Designing a nanobody against a viral HIRAN domain protein

The target was a putative HIRAN domain containing protein from a viral metagenome, and the sequence used may represent just one of its domains.

Target sequence: MVEERKALYEFHVAGVQHHKLHTCIEEIKVGDILTLTSEPTNRFDPNAVRVEFESINQDSGIMLGYVPAAKGDYSTKVSAAMMTRRLRCEVLELNPEAKTWEQLKVGIFDEDEVPPGN

The binding site centred on the target's strand residues G31, D32 and I33, together with R86, R88 and E90. Loops added K29, E54, I56 and the stretch from E111 to N118, giving a surface of scattered hydrophobic side chains among many charges. The binder was a nanobody of 123 residues, with three binding loops called CDR1, CDR2 and CDR3.

Starting nanobody: QVQLVESGGGLVQAGGSLRLSCAASGRTSSLYAMGWFRQAPGKERESVAAILLVTGDTHYADSVKGRFTISRDNSKNTVYLQMNSLKPEDTAVYYCAAANSTNFTDEESYKYWGQGTQVTVSS

Residues are numbered sequentially along each chain, with no antibody numbering scheme. All structures and binding effects were predicted by computation, and none was measured.

In the starting model, the binder's CDR3 residues N100, S101 and T102 hydrogen bonded to the backbone of target G31 and I33. Binder Y32, in CDR1, lay against target I33 and R88, while binder R27, E108 and K111 formed salt bridges with target E54, K29 and D32, respectively. Each variant was made from the current lead, the best design up to that point, and compared with it.

The first variant, R27Y+V54Q, was expected to be a weaker binder than the starting design. Binder R27 in CDR1 had paired with target E54 and hydrogen bonded to the backbone of D59, whereas binder V54 in CDR2 only grazed target E111. The variant could not be placed reliably on the target. Losing the salt bridge was a plausible cause, but the effects of the two swaps could not be separated, and neither was kept.

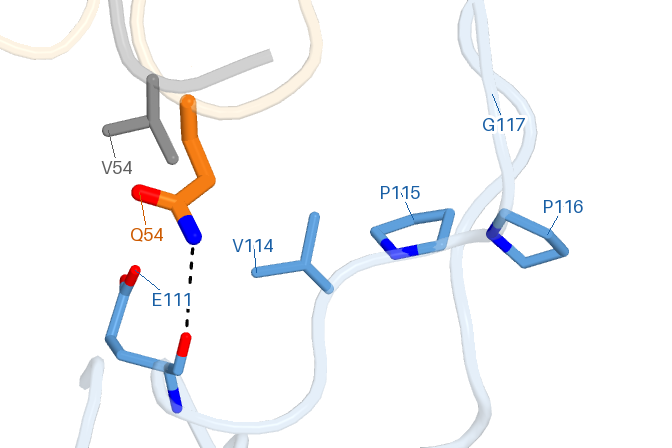
The binder swap V54Q, with the old side chain in gray, the new one in orange and target residues including E111, V114 and P115 in blue. Throughout, dashed lines are the polar contacts of just the one model drawn; some don't hold up in repeat predictions, and the text doesn't count them.

Y112L, in CDR3, was expected to give a stronger binder and became the current lead. Leucine rested against target I56, just as tyrosine had. The nanobody shifted, however, and its K111 lost both the salt bridge to target D32 and a hydrogen bond to the backbone of E27. A smaller aliphatic side chain apparently sufficed beside I56, although the contacts did not explain the gain.

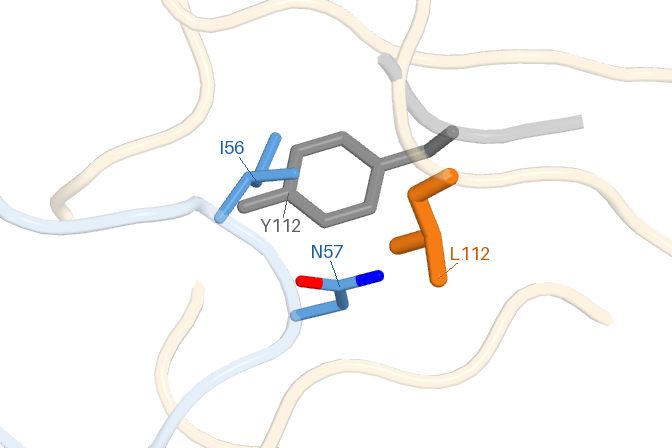
Binder Y112L beside target I56 and N57.

With N100Y, the nanobody was expected to be a much weaker binder, and the swap was dropped. Binder N100 had packed against target I33 and bonded to its backbone through both main chain and side chain. No dependable model of the complex emerged with tyrosine, whose ring may have been too bulky where the two backbones met.

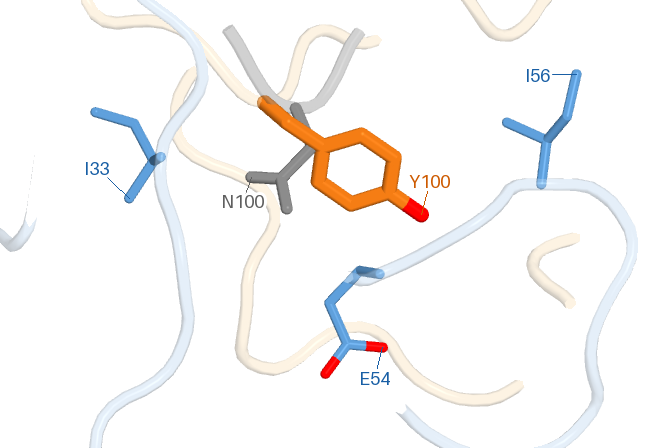
Binder N100Y with target I33, E54 and I56.

The S101R variant was expected to be a weaker binder than the current lead. Serine had hydrogen bonded to the backbone of target G31. Arginine instead lay along target K29 and D32, forming a salt bridge with the latter. The nanobody moved and picked up contacts through CDR1 and CDR2, but its T102 lost the backbone bond to target G31 and its hold on E90. The new charge pair probably could not make up for this disruption next door, and serine stayed.

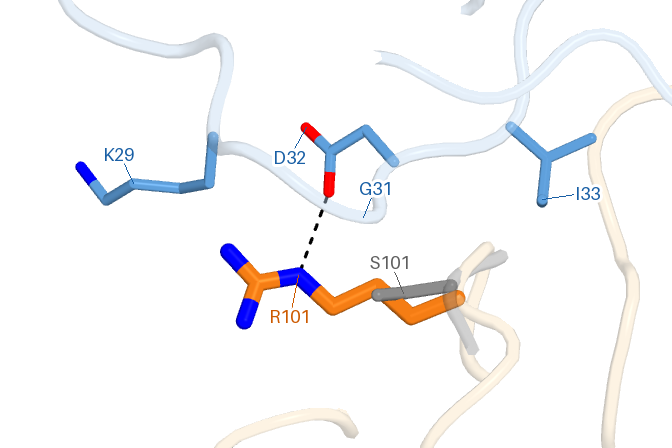
Binder S101R among target K29, G31, D32 and I33.

N100M was expected to make a far weaker binder and was set aside. Methionine is flexible, but it lacks the amide with which asparagine bonded to the backbone of target I33, and the variant had no clear placement. Together with the tyrosine result, this suggested a need for a compact, polar residue.

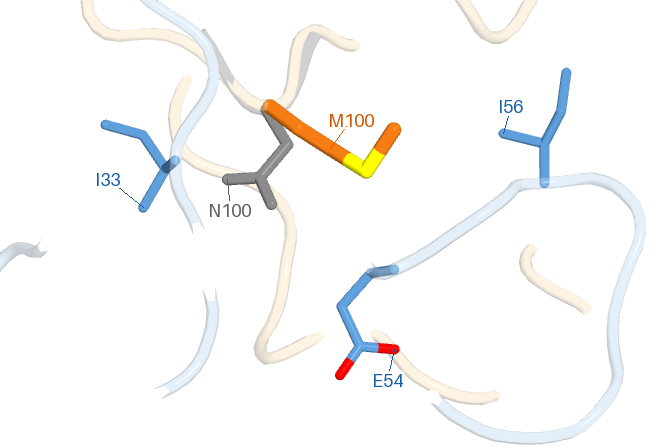
Binder N100M near target I33, E54 and I56.

A much weaker binder was also expected from V54T, so valine remained. It had made only glancing contact with target E111, yet exchanging one methyl group for a hydroxyl left the arrangement of the complex uncertain. Both replacements tried here were polar, hinting at a preference for a nonpolar side chain, but so slight a contact did not account for so large an effect.

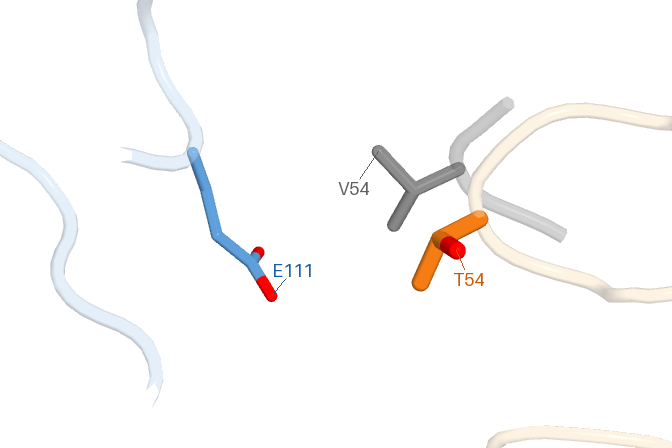
Binder V54T next to target E111.

The Y32F variant was expected to be a far weaker binder and was discarded. Binder Y32 had packed against target I33 and R88 and hydrogen bonded to R88 and E111. Phenylalanine keeps the ring but lacks the hydroxyl, and it gave no reliable pose. A bare phenyl ring may have offered too little reach or polarity for this partly charged patch.

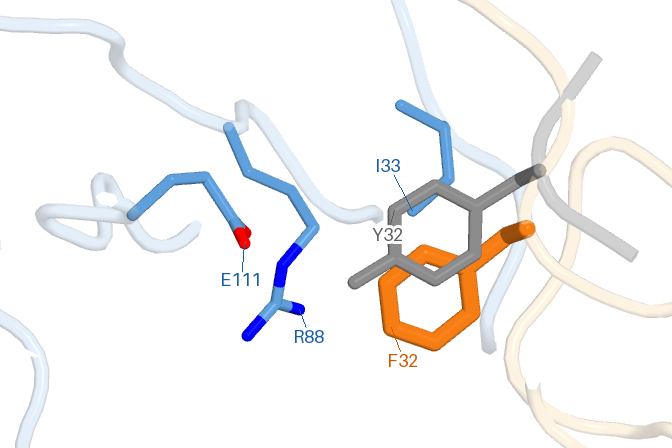
Binder Y32F with target I33, R88 and E111.

K111M, in CDR3, was expected to yield a weaker binder. In the current lead, binder K111 sat near target K29, another positive charge. Methionine removed that apparent repulsion and settled against target I56, so the contacts offered no clear reason for the decline. Lysine was retained.

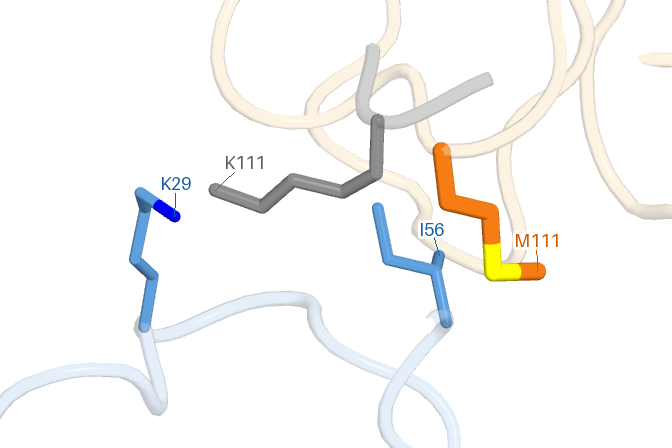
Binder K111M with target K29 and I56.

With T102I, the nanobody was expected to be a stronger binder, and the swap joined Y112L in the current lead. Isoleucine gave up threonine's hydrogen bond to target E90 but kept the backbone bond to G31 and packed against both residues. Binder Y32 and V54 also gained packing against target E111, and binder N103 bonded to the backbone of target V30. Like threonine, isoleucine branches at the beta carbon, so it may have preserved the local backbone shape while adding nonpolar surface.

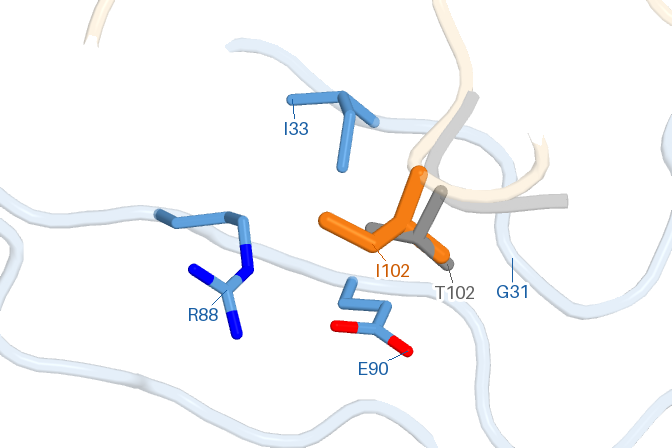
Binder T102I among target G31, I33, R88 and E90.

The double swap S30R+L52F was expected to produce a stronger binder, and both changes were carried forward. In CDR1, binder S30 had rested against target E54, whereas arginine formed a salt bridge with target E111 despite lying near the positive R86. In CDR2, leucine had made no lasting contact, whereas phenylalanine reached target I33 and P115, natural partners for an aromatic ring. As the pose shifted, binder R27 moved its hydrogen bond from the backbone of target D59 to that of I56. Binder Y32 lost its bond to target R88, and binder N100 its side-chain bond to target I33. Either swap, or both, could have supplied the gain.

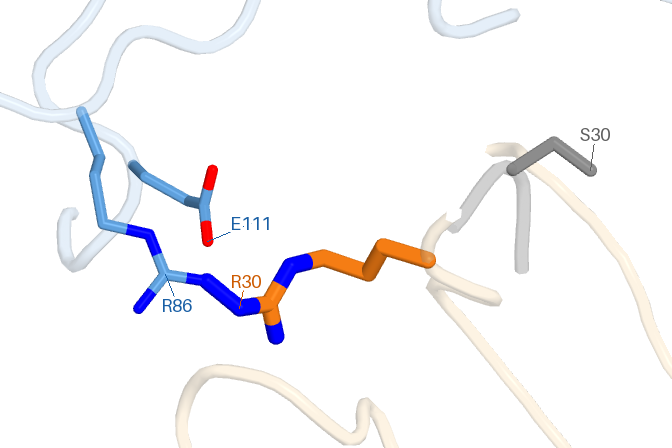
Binder S30R near target R86 and E111, with the old binder laid onto the new pose.

The F52H variant was expected to be a much weaker binder than this new lead and was not kept. Histidine did not maintain phenylalanine's contacts with target I33 and P115. The nanobody shifted, and its R27 and L31 lost their contacts with target I56. A smaller, more polar ring seemed a poor match for the hydrophobic patch.

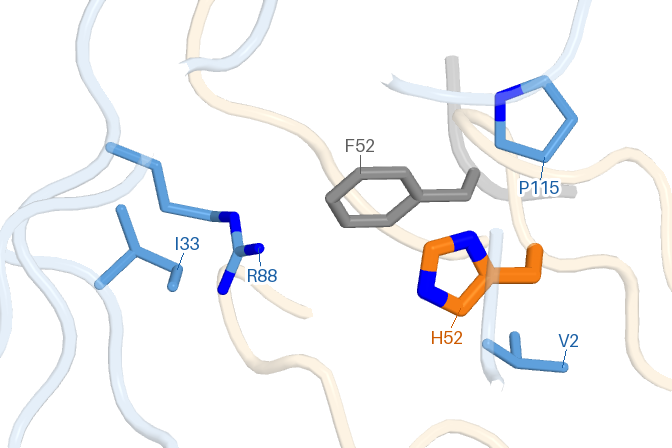
Binder F52H with target V2, I33, R88 and P115.

For T105N, in CDR3, the expectation was a weaker binder, leaving the lead unchanged. Both side chains merely brushed target N118, but the pose changed. Binder R30 left target E111 and R86 to pair with E54, binder R27 lost its bond to target I56, and binder Q1 met target Q58 and D59. The cost may have come from this rearrangement, since the local contact explained little.

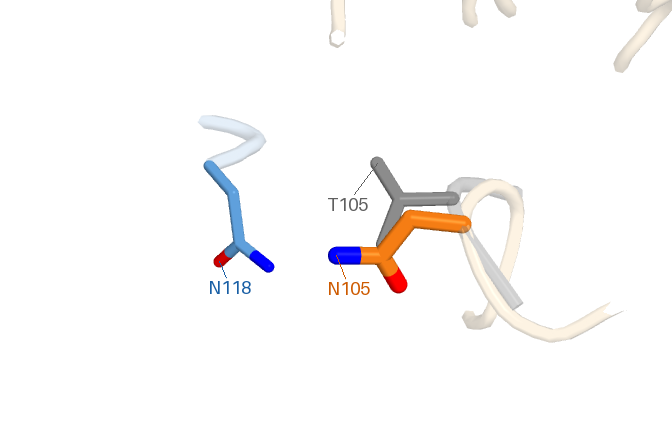
Binder T105N beside target N118.

Y32W+A98R+N103V was expected to be a stronger binder and became the current lead. Tryptophan packed against target I33, R88 and E111, as tyrosine had, with a larger ring that still carried a polar group. In CDR3, binder A98 had scarcely reached target I56, while arginine formed a salt bridge with target E54, which also gained a hydrogen bond from binder N100. Valine at 103 gave up the bond to the backbone of target V30 and only skimmed V30 and G31, and binder R27 and L31 lost contacts with target I56. The new bonds to E54 may have outweighed these losses, though no single swap could be credited.

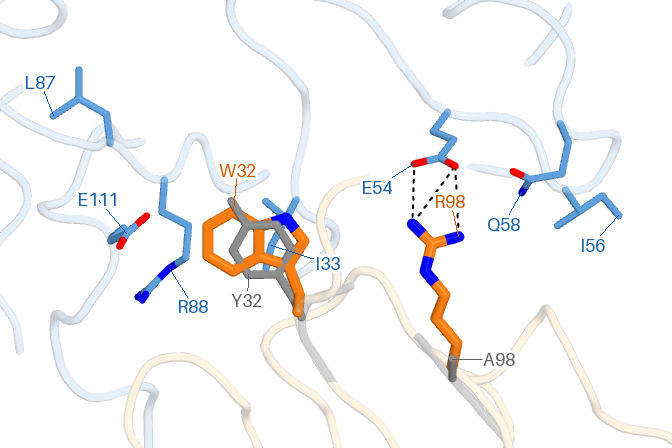
Binder Y32W and A98R with target residues including I33, E54, I56, R88 and E111.

N100E was expected to give a far weaker binder and was rejected. Asparagine had been bonding to the backbone of target I33 and to E54, and with glutamate no convincing complex was found. A longer, negative side chain would probably repel E54 and could not donate a hydrogen bond to it.

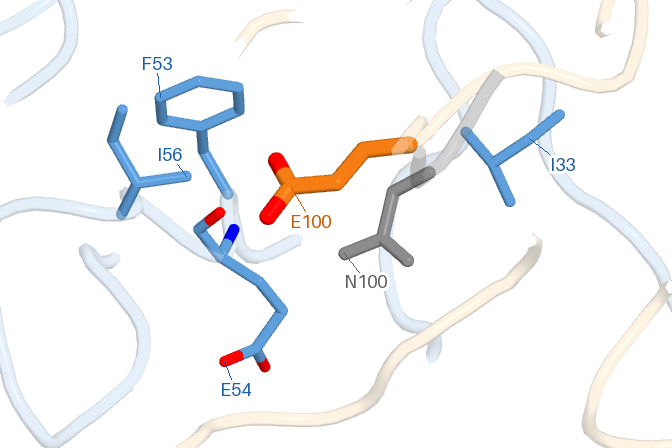
Binder N100E near target I33, F53, E54 and I56.

With W32K+I102N, a much weaker binder was expected, and the lead stood. Binder W32 had covered target I33, R88 and E111, while binder I102 by now nestled among target G31, I33, R88, E90, P115 and P116. The variant's position on the target was unresolved. Loss of nonpolar packing was a likely cause, but each swap's share was unknown.

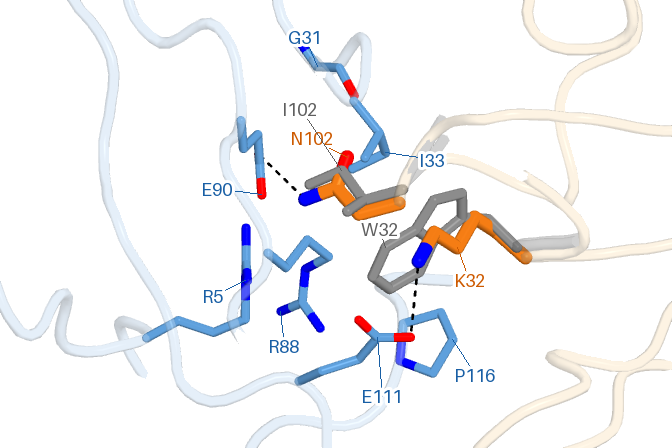
Binder W32K and I102N with target residues including G31, I33, R88, E90 and E111.

The S101G variant was expected to be a far weaker binder, so serine was kept. Glycine removed the hydroxyl that had bonded to the backbone of target G31, and no trustworthy pose remained. It may also have loosened the loop. Arginine had forfeited the same bond, which supported a specific role for serine.

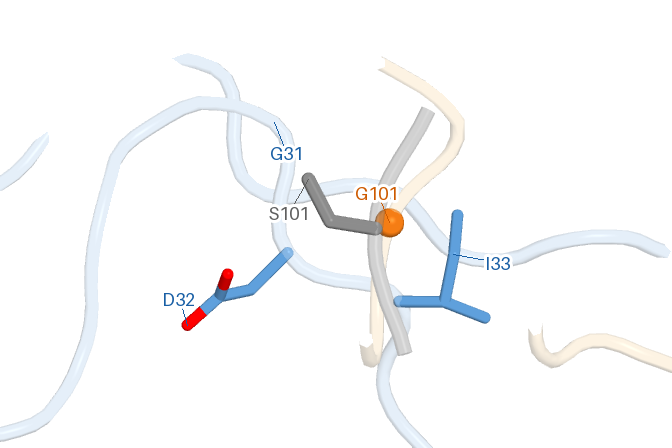
Binder S101G beside target G31, D32 and I33.

R30S+I102L+T105I was expected to be a much weaker binder and was not adopted. The swaps removed the arginine that paired with target E111, altered the branching of the side chain packed near target G31 and E90, and replaced a threonine that hardly touched target N118. The complex could not be modelled with confidence. The first two changes seemed the likelier causes, but none was tested alone.

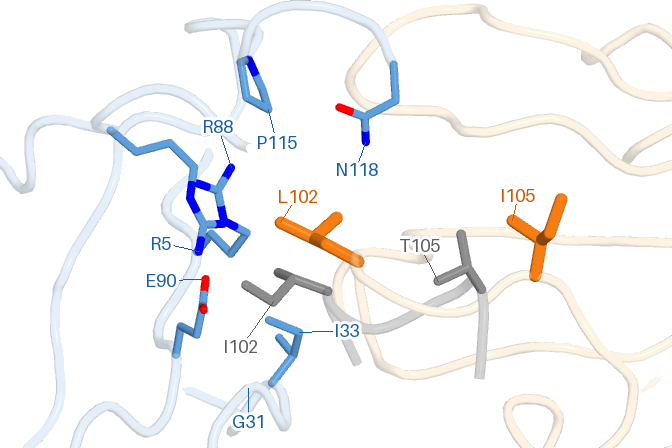
Binder I102L and T105I with target residues including G31, I33, E90, P115 and N118.

The best design overall was therefore S30R+Y32W+L52F+A98R+T102I+N103V+Y112L. It was expected to be a far stronger binder than the starting nanobody, and its interface was predicted with confidence.

Final nanobody: QVQLVESGGGLVQAGGSLRLSCAASGRTSRLWAMGWFRQAPGKERESVAAIFLVTGDTHYADSVKGRFTISRDNSKNTVYLQMNSLKPEDTAVYYCARANSIVFTDEESYKLWGQGTQVTVSS

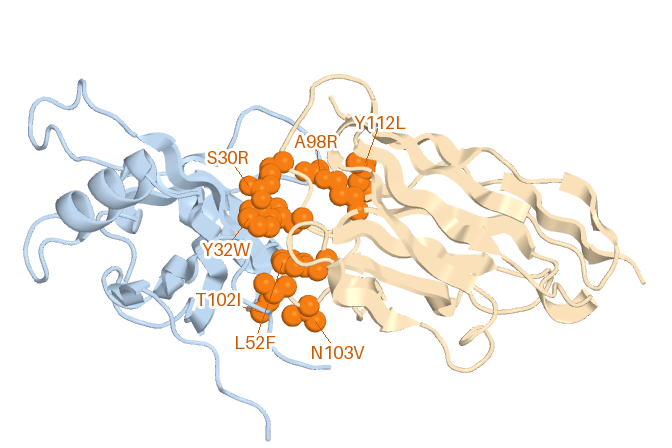
The whole final complex, with the target in pale blue, the binder in pale orange and the side chains that differ from the start as orange spheres.

The predictions favored a binder whose CDR3 hydrogen bonded to the backbone of target G31 and I33, using a compact amide at 100, serine at 101 and a nonpolar, beta-branched isoleucine at 102. Around this core they favored a large aromatic residue with a polar group at binder position 32, against target I33, R88 and E111, and a hydrophobic ring at binder position 52, against target I33 and P115. Binder arginines at 30 and 98 paired with target E111 and E54, although each arrived alongside other swaps. Binder V54, T105, K111 and L112 were preferred for less evident reasons. The predictions argued against bulky or acidic residues at 100, arginine or glycine at 101, phenylalanine at 32 and polar replacements at 52 or 54, and against gaining a salt bridge at the expense of the backbone bonds to the target's strand.